Scientist: The target is a DUF2141 domain-containing protein from Polymorphobacter: MMKLLGGAATAAALVFGAATPSAAQTQVLGTDVAACAPGAAGPAALVRVSGLKDREGRLRLQYYSDDPKTFLASGAFIRRQEVPMTPYGDMVLCITVPAPGAYAFVVLHDRDEDGKLSIWSDGVGFSNNIKLALAKPKLAPILYTVGPGVTPIHIIMNYRRGLSVRPLAQ

The starting minibinder is: QHNPPVDAALFFIVMAKIVRMPGPFDYDSQAAAMAAELPEEDREEFYRLARRGREAMDDNEALDELLDELNRRR

The two are predicted to dock like this:
Amino acid sequence: MMKLLGGAATAAALVFGAATPSAAQTQVLGTDVAACAPGAAGPAALVRVSGLKDREGRLRLQYYSDDPKTFLASGAFIRRQEVPMTPYGDMVLCITVPAPGAYAFVVLHDRDEDGKLSIWSDGVGFSNNIKLALAKPKLAPILYTVGPGVTPIHIIMNYRRGLSVRPLAQ
Amino acid sequence: QHNPPVDAALFFIVMAKIVRMPGPFDYDSQAAAMAAELPEEDREEFYRLARRGREAMDDNEALDELLDELNRRR
Repeated sequence: MMKLLGGAATAAALVFGAATPSAAQTQVLGTDVAACAPGAAGPAALVRVSGLKDREGRLRLQYYSDDPKTFLASGAFIRRQEVPMTPYGDMVLCITVPAPGAYAFVVLHDRDEDGKLSIWSDGVGFSNNIKLALAKPKLAPILYTVGPGVTPIHIIMNYRRGLSVRPLAQ
Repeated sequence: QHNPPVDAALFFIVMAKIVRMPGPFDYDSQAAAMAAELPEEDREEFYRLARRGREAMDDNEALDELLDELNRRR
């Protein structure tokens, strides 16, 4: 296939070829996507969320500092993002942190379309995939070190089953 | 030993803290949904405990004390 055009028009045509190769990659979502691009300096977390029960509602990603006084306190998250659920597959979100260090990441799957959070239907996941019990989650096991660059994190969602909250595969 | 209204209240309060229910209205409606799954004789105690959870929700020290109490009663 020879060039369709030779001049400046092929600059647009040359970029056409780049449009489809990135479709083989899982789309990175959120307002901070550029911070996780290849070669990005960070500091940022690239969070892959798996074990999603369905595709209803929205996914919320937020994180807390390593201060136990503010963990899960109202309004005490450092940064929060929400995205609509994608039709299938794992979801990958990029979120910046203010400095390298330890942070507690929390993902919520808000499955109700009326925008209200619900203990019946919502999913939850924490960094380090701690096992959830009938106790307030402890900060120390959740803390995840984010380096100066882009740090990958894998979070597996948990959903209600009776009086427990666990991954679907368990 | 097993104590169903205490187990349910403990689950409800922990989950409400994690999902950060925004206000008394949403909390009370979700408490009612949880209570509907309990035998009628357990609902009054569940509601009492859930109300204590709502009052403590924004005070981590008070919430930790409540959760410790409920875990001792299980």

Colleague: Every structure here is modelled, and every verdict on binding is a prediction from that model, not a measurement.

Scientist: The first step mutates the binder with F11S. What happens?

Colleague: F11, on helix 1, rests against the target's L134, R160, L163 and V165. The mutation ranks worse, so the start remains the working design. Serine reaches only L163, hydrogen bonding to its backbone, which probably cannot replace a ring's broad nonpolar contact.

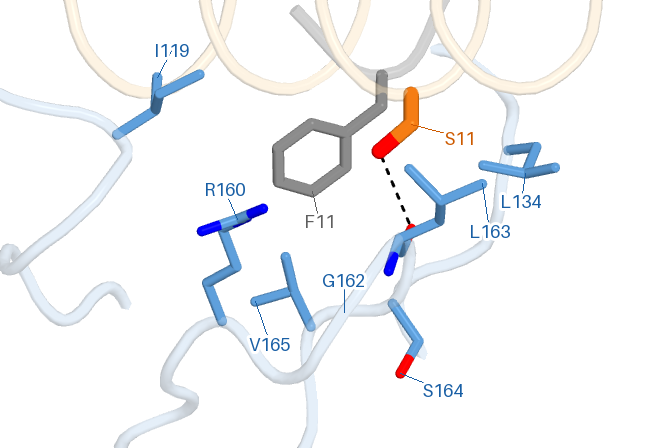
F11S near target L134, R160, L163 and V165, with the old side chain gray, the new one orange and target residues blue. In every panel, a dashed line is a polar contact in that particular model; the discussion ignores those that don't recur across predictions.

Scientist: What about F25E?

Colleague: F25 sits in a binder loop with no lasting target contact. The mutation is predicted to be harmless but no help, and is not kept. Glutamate finds no partner either, which may be why little changes.

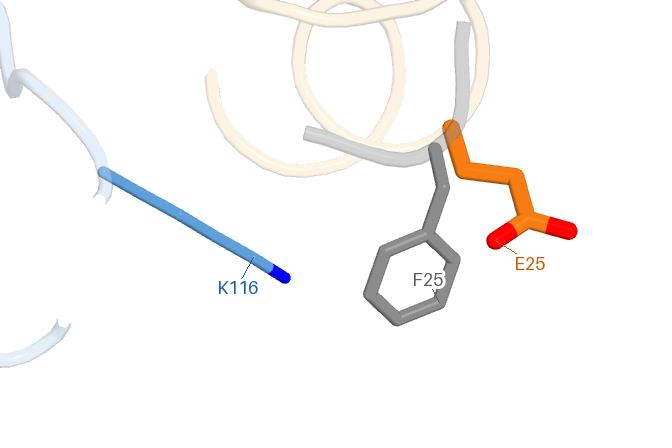
F25E, shown with target K116.

Scientist: And R20H with D64E?

Colleague: R20, on helix 1, touches target S74 and hydrogen bonds to the backbone of target A73. D64, on helix 4, forms a salt bridge with target K136. The pair underperforms in silico. Histidine only grazes S74, and glutamate meets K136 without the bridge. Either lost polar link could be responsible.

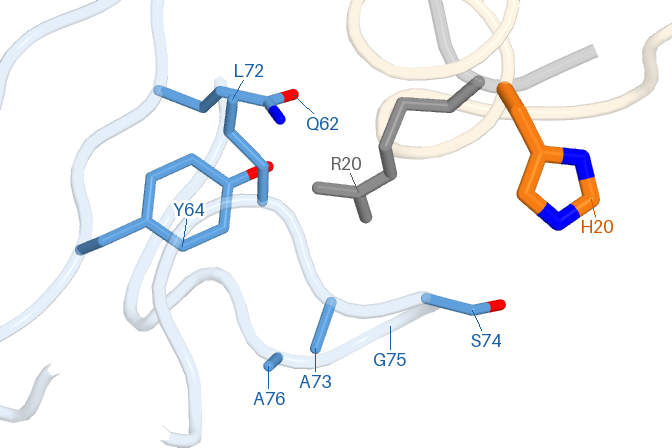
R20H beside target L72, A73 and S74.

Scientist: How do M34A and E37L fare together?

Colleague: On helix 2, M34 lies against target W120, and E37 pairs with the charge of target R160. This variant is inferior by the score. Both new side chains touch W120, but the salt bridge disappears and the binder shifts position. Losing the charge may matter, though the two effects cannot be separated.

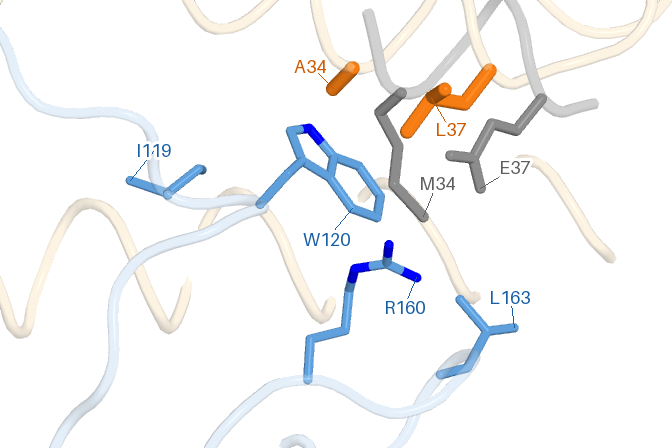
M34A and E37L near target W120 and R160.

Scientist: What does M34Q do alone?

Colleague: It replaces that same methionine against target W120, and is predicted to diminish binding. Glutamine merely brushes target W120, R160 and L163, suggesting that a polar amide settles there less well than a greasy side chain.

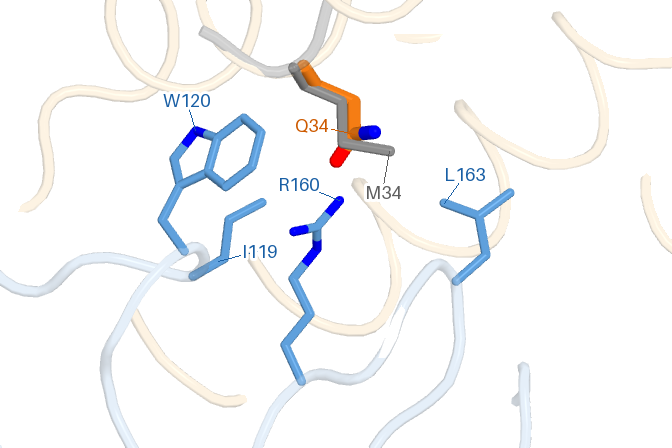
M34Q among target W120, R160 and L163.

Scientist: And Q30E with A33E?

Colleague: Also on helix 2, Q30 touches target S118 and hydrogen bonds to the backbone of target I119, while A33 meets target W120. The pair ranks worse. Both glutamates keep those contacts and add hydrogen bonds to W120, so the contacts do not explain the drop.

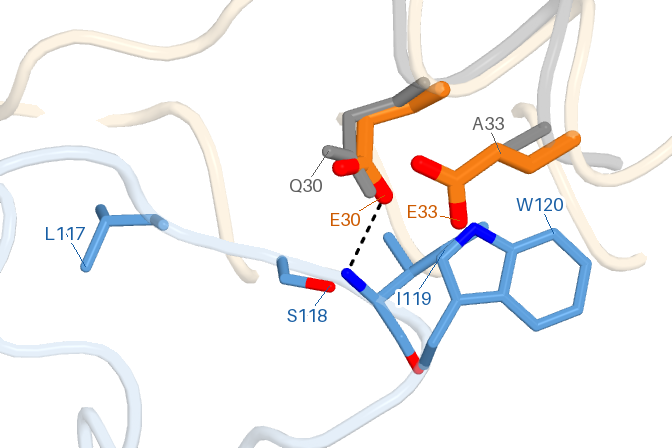
Q30E and A33E near target S118, I119 and W120.

Scientist: What comes of V19F with A33R?

Colleague: V19, on helix 1, touches target L117 and I119, and A33 lies against target W120. This step is predicted to boost binding and becomes the working design. Phenylalanine keeps valine's partners and adds target L108, S118, D122 and V124, while arginine stays on W120. The ring plausibly fills space that valine leaves empty, but this step alone cannot divide the credit.

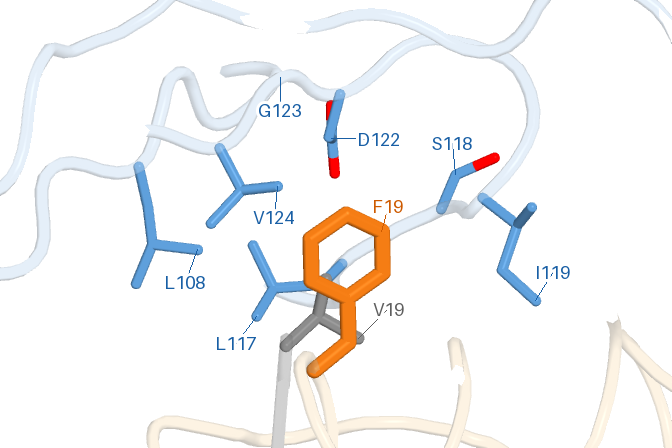
V19F among target L108, L117, I119, D122 and V124.

Scientist: From there, what about D26E and N60D?

Colleague: The binder's loop residue D26 forms a salt bridge with target K116, and N60, on helix 4, skims target K136. The variant ranks about level and is set aside. E26 preserves its bridge and D60 makes one with K136. Perhaps the new pairing only repays the cost of shedding water.

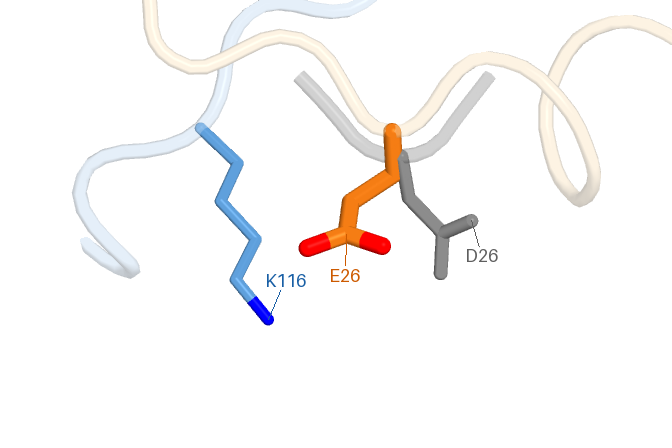
D26E beside target K116.

Scientist: And Q1N with N71Q?

Colleague: Q1, at the binder's tip, has no stable partner, and N71, on helix 4, hardly reaches target L134. The pair outperforms the working design in silico, and both are carried forward. N1 stays free, while Q71 hydrogen bonds to the backbone of L134. Glutamine's extra reach may help, although asparagine makes that bond in the starting design and neither mutation is tested alone.

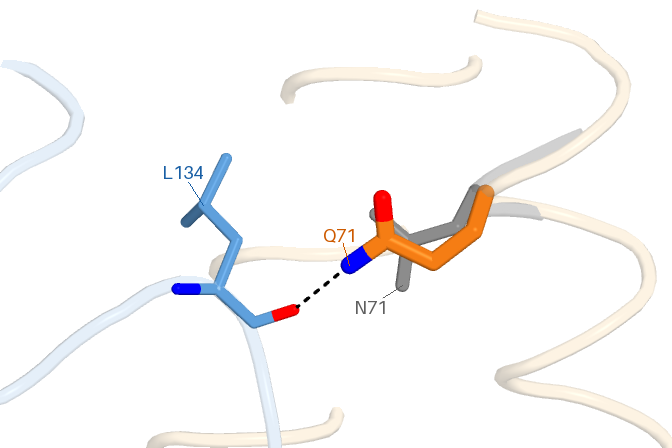
N71Q beside target L134.

Scientist: What happens with E37Q?

Colleague: The binder's E37 now touches and hydrogen bonds to target W120, besides bridging to target R160. The mutation is predicted to be harmful. Glutamine still leans on W120 but loses both polar links. Since the side chains are similar in size, the negative charge seems to be what counts.

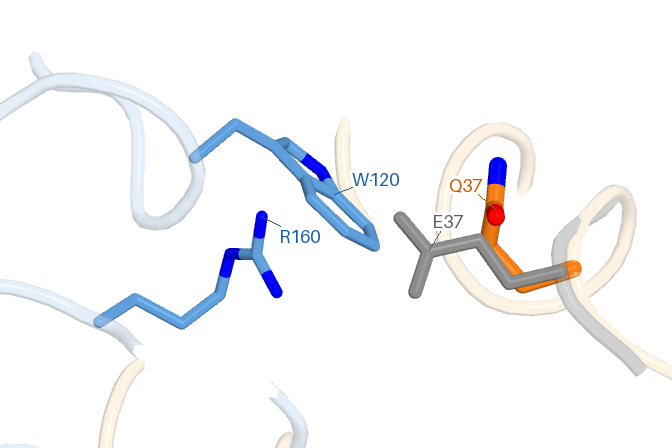
E37Q with target W120 and R160.

Scientist: And F25Y?

Colleague: In this working design, F25 lies against target L117 and I119. The mutation ranks far worse. Tyrosine holds no steady contact, possibly because its hydroxyl is unwelcome on that nonpolar patch. The earlier tolerance of glutamate fits, since F25 is not engaged in the starting design.

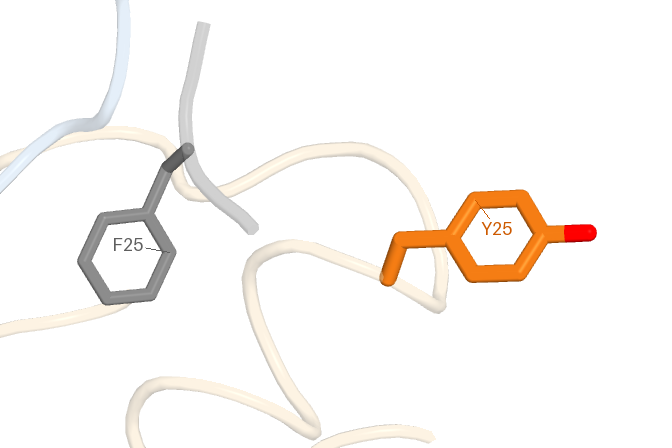
F25Y, with the old binder laid onto the new pose and no target residue close enough to draw.

Scientist: What does P22F do?

Colleague: P22, on helix 1, touches target L108 and L117, and its backbone hydrogen bonds to target R80. The mutation is superior by the score and joins the working design. Phenylalanine keeps these partners, reaches target Q62, V106, V107 and V124, and adds a backbone bond to target R60. The neighboring binder backbone also gains bonds, from R20 to target S74 and from M21 to target Q62 and Y64. The ring likely seats this whole stretch more snugly against the target's strands.

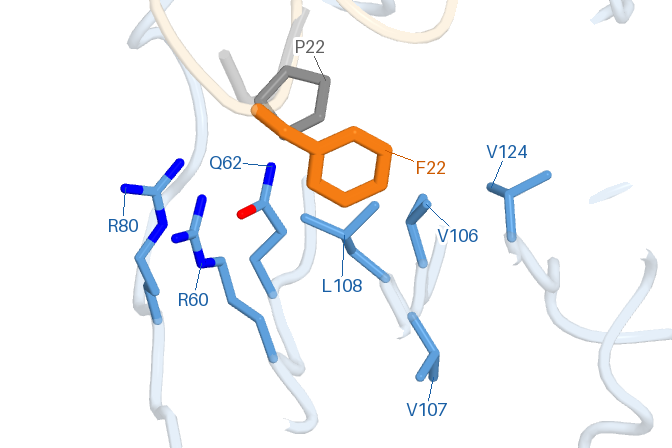
P22F among target R60, Q62, R80, V106, L108 and V124.

Scientist: How about F11W with E37V?

Colleague: F11 now spans target I119, L134, R160, L163, S164 and V165, while E37 holds target W120 and R160. The pair underperforms in silico. Tryptophan gains W120 but gives up S164 and V165, and valine loses the hydrogen bond and salt bridge. Given E37Q, the missing charge could suffice, so tryptophan's own effect is uncertain.

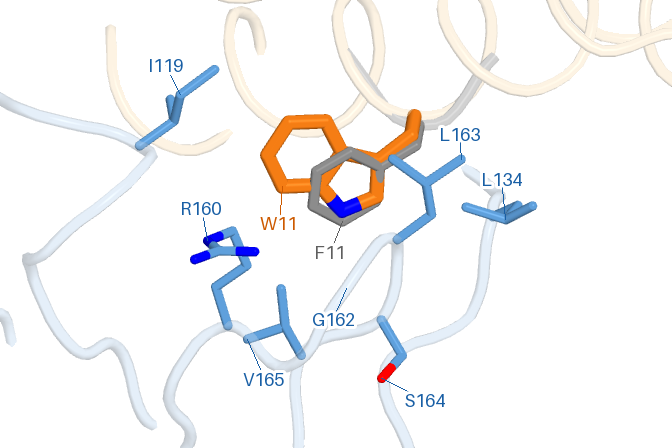
F11W near target I119, L134, R160, L163 and V165.

Scientist: And F22P with R33A?

Colleague: Both restore starting residues, where F22 covers the target's strands and R33 touches target W120. The result ranks worse. Alanine still meets W120, but proline's packing shrinks to target L108 and L117, and the backbone bonds from binder R20 and M21 vanish. This mirrors P22F, pointing to the ring's removal as the likely cause.

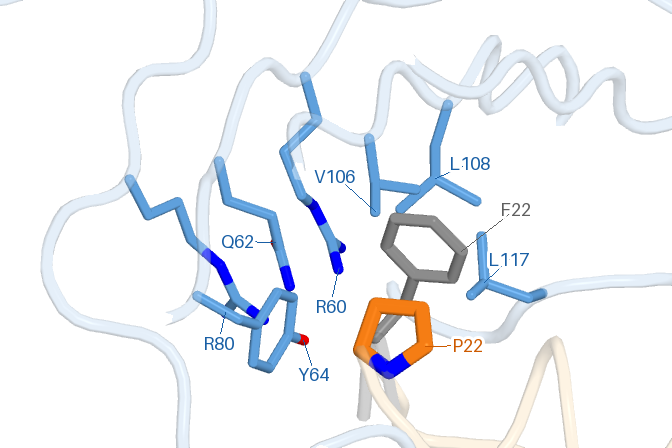
F22P near target Q62, V106, L108 and L117.

Scientist: What of A8F with L63D?

Colleague: A8, on helix 1, grazes target L163, and L63, on helix 4, rests on target K136. The pair is about equal by the score and is not kept. F8 settles against L163 and D63 forms a salt bridge with K136, but binder R20, F22 and M34 lose contacts. Gains and losses may cancel.

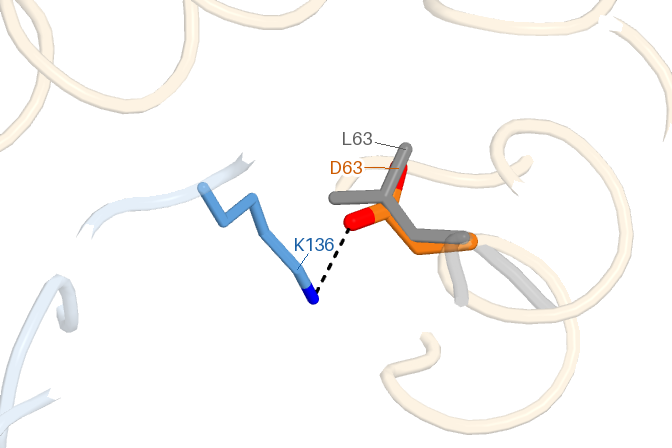
L63D beside target K136.

Scientist: What does F19V do alone?

Colleague: F19 currently touches target S118, I119 and D122. Going back to valine is predicted to diminish binding. It reaches only target L117, and binder F22 loses its hold on target L117 and V124. With binder R33 unchanged, this supports a role for the F19 ring itself, perhaps partly in positioning F22.

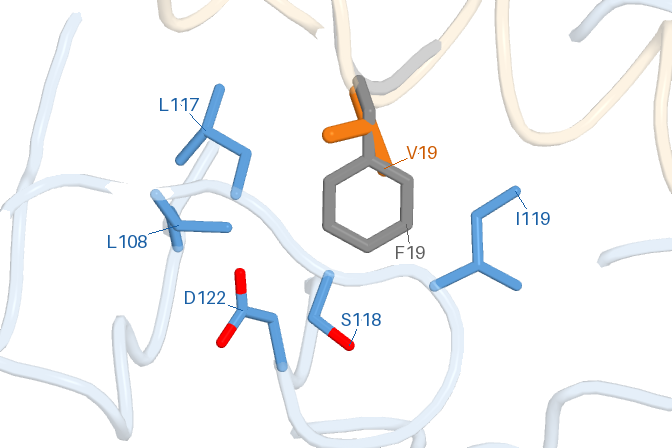
F19V near target L117, S118, I119 and D122.

Scientist: And R20L with F22Y?

Colleague: R20's backbone bonds to target S74, and F22 nestles among target Q62, V106, V107, L108, L117 and V124. The pair ranks far worse. Leucine scarcely meets S74. Tyrosine hydrogen bonds to the backbone of V107 but loses L117, V124 and the bond to target R80, and binder M21 loses its backbone bonds. Satisfying the hydroxyl may pull the ring out of place, though R20L could share the blame.

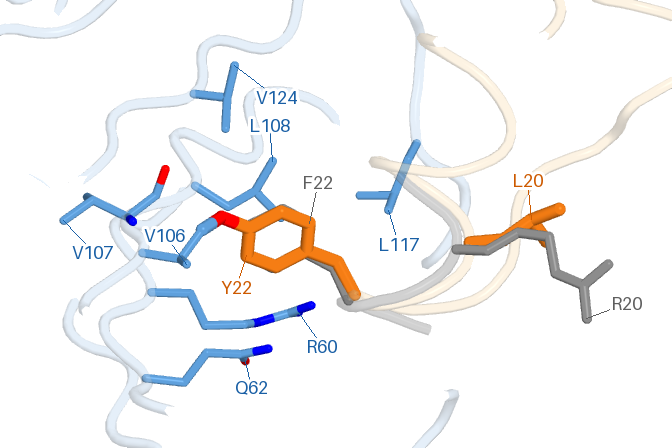
R20L and F22Y, shown with target R60, Q62, V106, V107 and L108.

Scientist: Which design comes out best overall?

Colleague: The one carrying Q1N, V19F, P22F, A33R and N71Q. It ranks far better than the start, and its interface is predicted with confidence: NHNPPVDAALFFIVMAKIFRMFGPFDYDSQAARMAAELPEEDREEFYRLARRGREAMDDNEALDELLDELQRRR

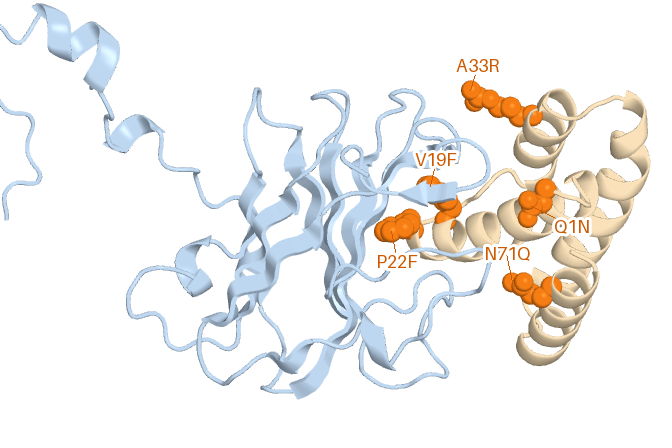
The final complex, with the target pale blue, the binder pale orange and side chains that differ from the start as orange spheres.

Scientist: So what does this target want from a binder?

Colleague: The predictions favor phenylalanines along binder helix 1: F11 against target L134, L163 and V165, F19 on the target loop around I119, and F22 on the target strands around V106 and L108. The binder's loop adds F25 against I119. On helix 2, they favor nonpolar M34 beside target W120 and negatively charged E37 facing target R160. Binder R20, Q30, D64 and Q71 supply polar links that look worth keeping, though that evidence comes only from paired mutations.

The predictions argue against shrinking the helix 1 rings, putting an amide at 34 or neutralizing 37. Tyrosine is best avoided at 25 and probably at 22, and variants with extra salt bridges to target K136 show no gain. Above all, they favor well-fitted nonpolar rings that leave the nearby backbone hydrogen bonds intact.